Mutating a minibinder against ribosomal protein bS6

The target was small ribosomal subunit protein bS6 from Alphaproteobacteria: MPLYEHVFLARQDLSQSQVDALAATATEIVEANQGKVTKTETWGLRSLAYKIQKNRKAHFVLLNIEAPAGVVAELERQTSINEDIIRFLTVRVDELETGPSVMMRKNDRERSRRREREGE

The starting binder was: EKKLSEEEQREEIEKALRKYLPKYSEKQIKRVADEAVEQLARQGAMAVPPNEKEADEKYKDYDGSGSFLAVQIAVFQFVPQ

This is the structural model for those sequences.
Amino acid sequence: MPLYEHVFLARQDLSQSQVDALAATATEIVEANQGKVTKTETWGLRSLAYKIQKNRKAHFVLLNIEAPAGVVAELERQTSINEDIIRFLTVRVDELETGPSVMMRKNDRERSRRREREGE
Amino acid sequence: EKKLSEEEQREEIEKALRKYLPKYSEKQIKRVADEAVEQLARQGAMAVPPNEKEADEKYKDYDGSGSFLAVQIAVFQFVPQ
């Protein structure tokens, strides 16, 4: 079964609940078509190096996917026409990382630095 | 600021992937880099490599595990063509 990593960037003005709904919709597309999403990571609202469709930030979401290539092609097609999704990347991989990605660990580190600066 | 050709972008992505994901085969690294550059081009974007200071800070505590896209997004800026 082919393995993929899929990242999408959602408009900055969405709530976390709306971002979660986007991830759920992507998962439903994959799983309704004989695929499986094996990991979902929400990387949070992050700054962009340049504006995309007037967004200075975006919500980043990673999905690890096991699916036939046709399922991923359909996911990409639906993602490309979704007005809430401003960018996405999908790459085929030979194995999927099961633990948290570097982006999740970096997110925790940024929270710690923020608390230290603010003091408690 | 400098615009990189697609080949130059691919080489920079491959270099970063080799450094931070050394467990993966050269064939897989090359394929992932090719696919990333192609998709960015279709979306009107290109990869710009990090400056040395930003790369060092982002990866000083990296443990060698991770996702190809996580490394690419953490290291590179994706700017309009």

All structures and binding changes here were computed, and none was checked by measurement.

1. The first candidate carried Q43I+V79M. Binder Q43 had touched target R87 and F88, hydrogen-bonding to the F88 backbone, while V79 lay against target Y50. The pair was predicted to make the binder far less potent than its parent, the starting design. No reliable pose emerged, though isoleucine's inability to form that side-chain bond may have mattered.

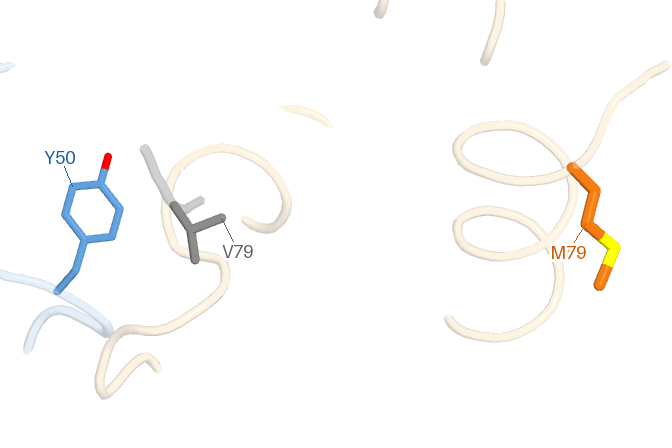
V79M overlaid on the parent's pose near target Y50, with the old side chain gray, the new orange and target residues blue. The close-ups each come from a single predicted structure, whose polar contacts are dashed; some don't hold up in repeat predictions, and the text doesn't count them.

2. Q39S+Q43H replaced two binder glutamines that hydrogen-bonded to the backbone of a target strand, at T90 and F88. With both in place, modelled binding was weaker than the parent's. The pose was uncertain, but serine may have been too short, or histidine poorly shaped, for those bonds.

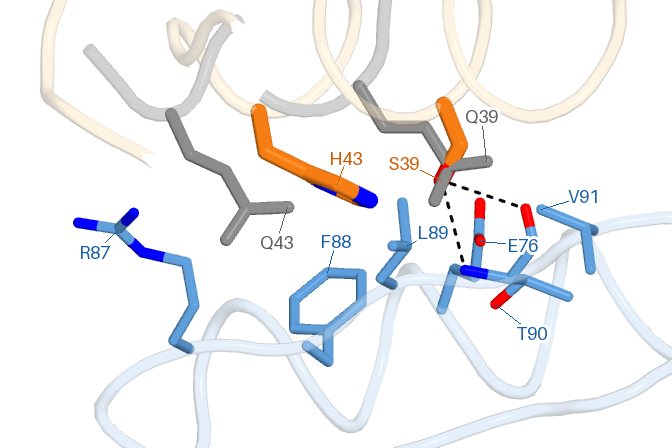
Q39S+Q43H beside target R87, F88, L89 and T90.

3. In K58L+Y62E, the old lysine had only grazed target K106, and the tyrosine had touched target V102. Predicted binding improved greatly, and this candidate became the parent. L58 nestled against V102, M103 and K106 of a target helix, while E62 kept the V102 contact and formed a salt bridge with target R105. Nonpolar packing and charge pairing together probably outweighed the lost bridge between binder D61 and target R109.

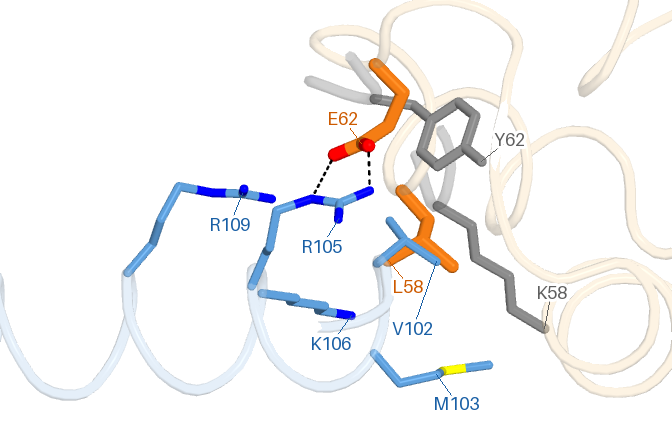
K58L+Y62E beside target V102, M103, R105, K106 and R109.

4. Q39F+S67R changed binder residues that hydrogen-bonded to the target's T90 backbone and E5, respectively. Computed affinity fell sharply. F39 touched target E76, F88 and L89, and R67 touched target E97, but both bonds vanished, as did those from binder F68 to target E5 and binder Q28 to target D94. Packing apparently could not replace them.

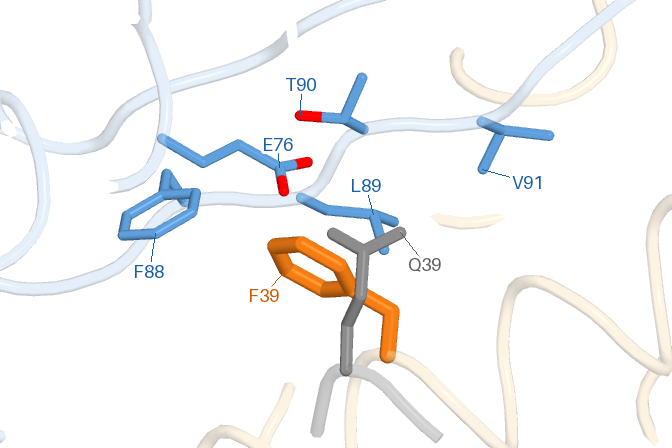
Q39F beside target E76, F88, L89 and T90.

5. P50V altered a binder loop residue without lasting target contact. The candidate was predicted to associate more readily than the parent and replaced it. V50 made no steady contact either, but binder A45 and Q77 now reached target R87 and L48, respectively. Removing the rigid proline may have let the loop settle differently.

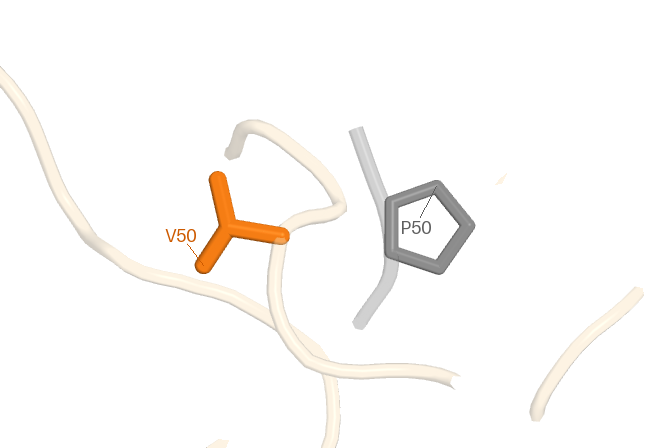
P50V with the parent overlaid on the new pose and no target residue near enough to draw.

6. D61G+E62D changed a binder loop where D61 had no stable partner and E62 met target V102 and R105. The computed verdict was detrimental. D62 kept the salt bridge but lost V102, suggesting that length mattered as well as charge, although glycine may also have loosened the loop.

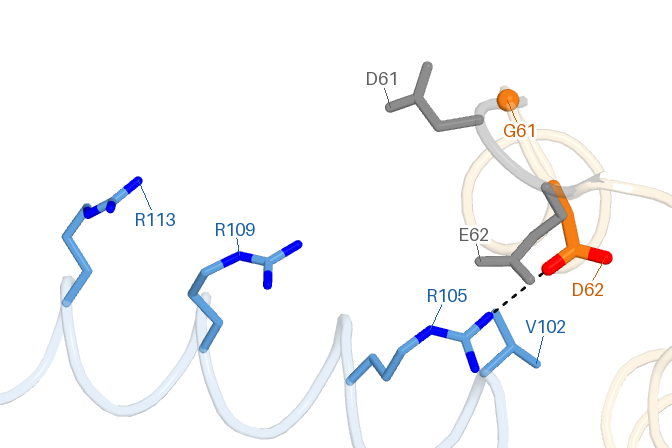
D61G+E62D beside target V102, R105, R109 and R113.

7. L40F+L58N replaced two binder leucines, one against target L89 and the other against target V102, M103 and K106. The modelled binder became much less potent. F40 still touched L89, but N58 retained only K106, and binder A45 left target R87. Losing nonpolar cover on the target helix seemed the likelier cause, though neither mutation was tested alone.

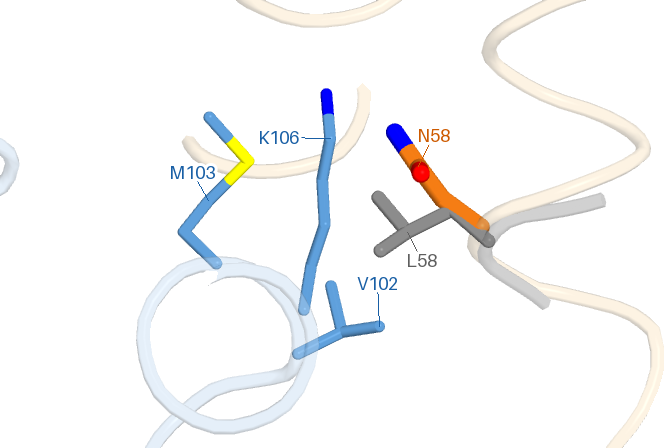
L58N beside target V102, M103 and K106.

8. In Q28Y+Y59L, the glutamine had hydrogen-bonded to the backbone of target D94, and the tyrosine had rested on target V102. With both mutations, predicted binding was about the same, and the parent stayed. Both contacts survived, and Y28 added target V93. That gain may have been offset as binder R31 lost its salt bridge to D94 and binder E35 its bond to target R92.

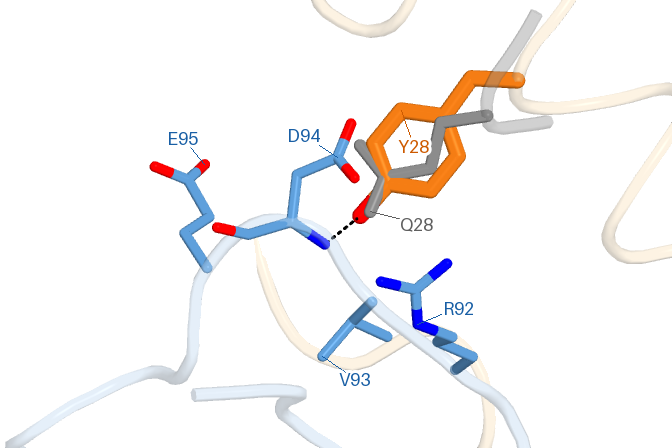
Q28Y beside target R92, V93, D94 and E95.

9. Next came L40M+Y59V, at binder positions touching target L89 and V102. Predicted binding worsened. M40 still met L89, whereas V59 had no steady contact. Valine was perhaps too short to span a gap that tyrosine and leucine both crossed, though methionine may have contributed.

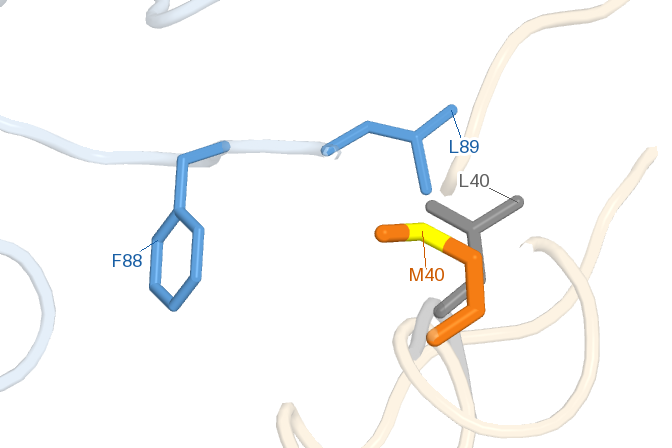
L40M beside target F88 and L89.

10. Q28E+E35K changed binder residues that hydrogen-bonded to the target backbone at D94 and R92. Computed affinity rose, making this the parent. E28 kept its bond despite the nearby negative charge of D94. K35 traded the R92 bond for packing against target V91, and binder Q39 gained a hydrogen bond to target E76. These mixed changes did not clearly explain the gain.

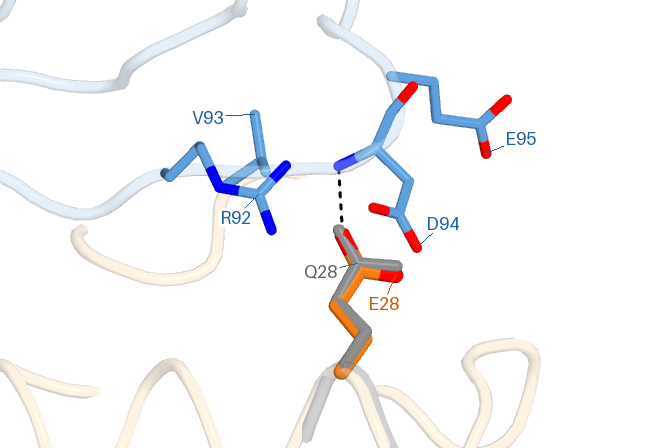
Q28E beside target R92, V93, D94 and E95.

11. In R31E+E62D, the arginine had bonded to the target's R92 backbone and paired with its D94, while the glutamate had met target V102 and R105. The candidate was predicted to associate far less readily. E31 lost all steady contact, and D62 again lost V102. The drop exceeded that of candidate 6, which shared E62D, suggesting that reversing the charge facing D94 was costly.

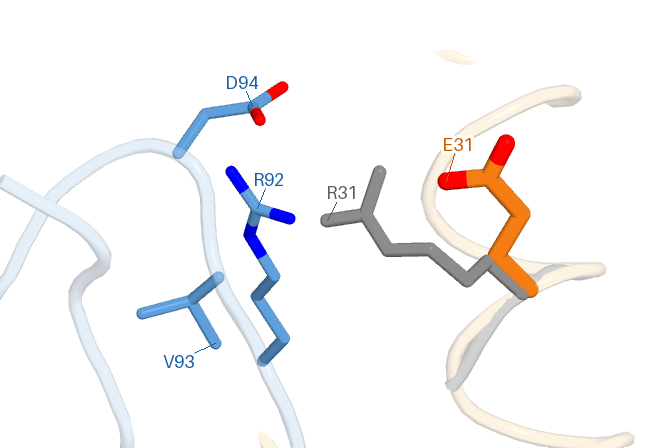
R31E beside target R92, V93 and D94.

12. E1G+Q72I changed the binder's first residue, which had no lasting target contact, and a helix residue that only brushed target L89. The computed verdict was beneficial, and both were carried forward. G1 remained unengaged and I72 still only brushed L89, so the contacts did not explain the improvement.

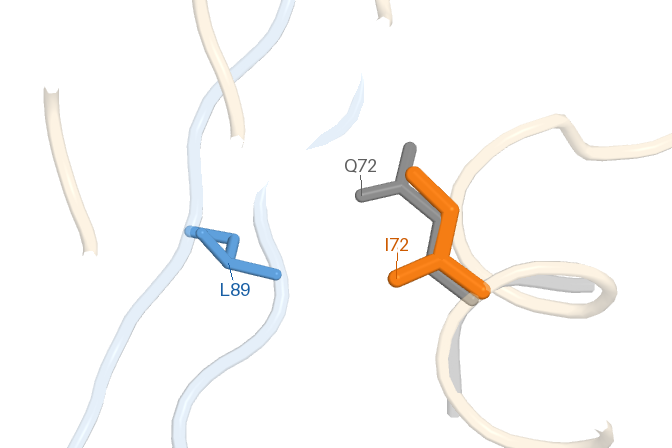
Q72I beside target L89.

13. E28N+K35Q revisited the binder positions touching target D94 and V91. The candidate was predicted to be about as potent as the parent, which was kept. N28 still touched D94 but lost its hydrogen bond, and binder Q39 lost its bond to target E76. Q35 bonded to the target's R92 backbone, plausibly balancing those losses.

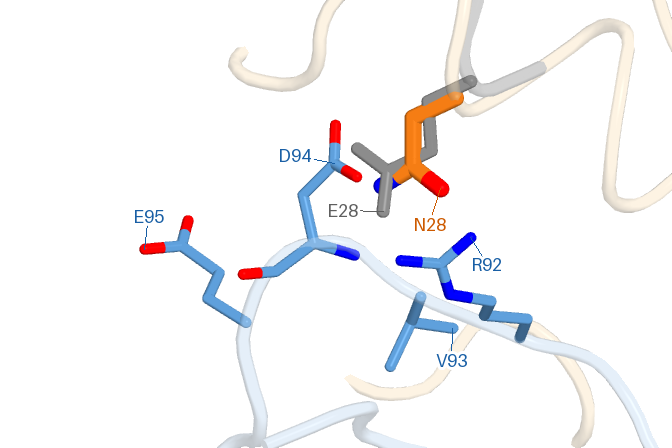
E28N beside target R92, V93, D94 and E95.

14. Q77W replaced a binder strand residue that touched target A49 and hydrogen-bonded to its backbone. With tryptophan in place, modelled binding was about the same, and the mutation was not kept. W77 lay against A49 without the bond, so either that bond mattered little or the ring compensated.

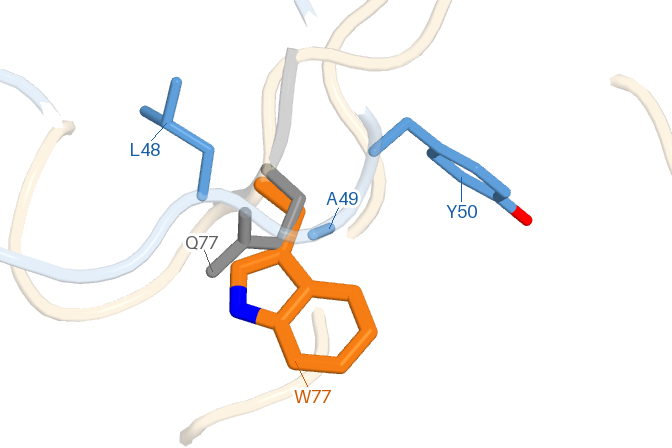
Q77W beside target L48, A49 and Y50.

15. L40Y changed only the binder leucine resting on target L89. Predicted binding held, and the parent stayed. Y40 kept that contact, while binder F78 gained target L9 and binder R31 stopped packing against target R92. Position 40 apparently had room for a ring, which supported suspecting L58N in candidate 7.

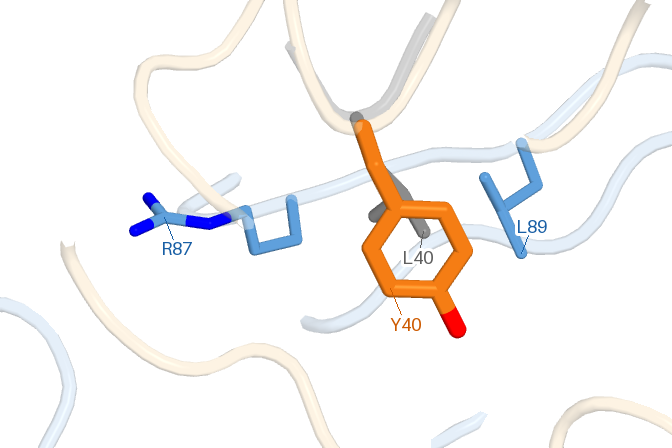
L40Y beside target R87 and L89.

16. In L40S+A70K, the leucine had touched target L89, and the alanine target W43 and M103. Computed affinity fell steeply. The pose shifted, and S40 lost L89. K70 touched target W43 and S101 and paired with target E97, but left M103 and approached the positive target K39. Lost packing, crowding and repulsion could each have contributed.

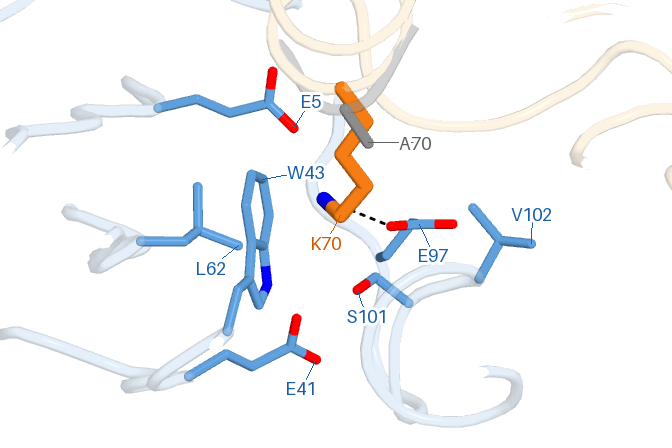
A70K beside target W43, E97, S101 and V102.

The best design was candidate 12, which carried E1G+Q28E+E35K+P50V+K58L+Y62E+Q72I and was predicted to bind far better than the start: GKKLSEEEQREEIEKALRKYLPKYSEKEIKRVADKAVEQLARQGAMAVPVNEKEADELYKDEDGSGSFLAVIIAVFQFVPQ

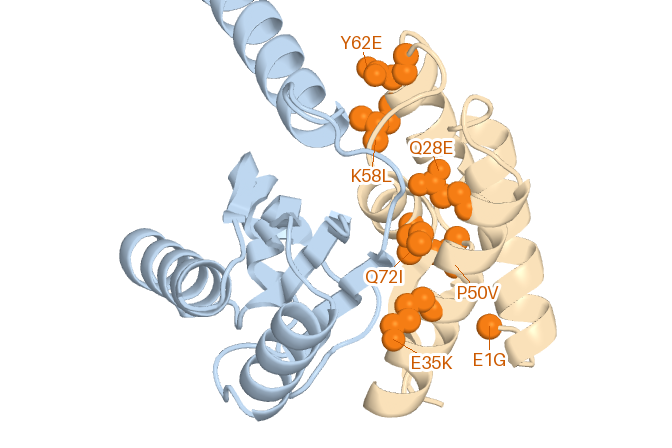
The final complex, with the target pale blue, the binder pale orange and side chains differing from the start as orange spheres.

The predictions favored a binder that combined nonpolar packing with hydrogen bonds to the target's backbone. Binder L69 and I73, never varied, covered target strand residues around V7, with a small A70 against target W43. Binder Q39, Q43 and a positive R31 bonded along the target strand from F88 to R92, while binder S67 held target E5. At the target helix, the models preferred leucine at binder position 58, a residue long enough to reach target V102 at 59, and glutamate at 62. Position 40 accepted leucine or tyrosine, positions 28, 35 and 77 tolerated change, and valine outperformed proline at 50.

The predictions disfavored candidates that removed the hydrogen-bonding side chains at binder positions 39, 43 or 67, reversed the charge at 31, put small polar residues at 40 or 58, shortened 59 or 62, or placed lysine at 70. Each of these warnings came from paired mutations, so the cost of any single one remained an inference.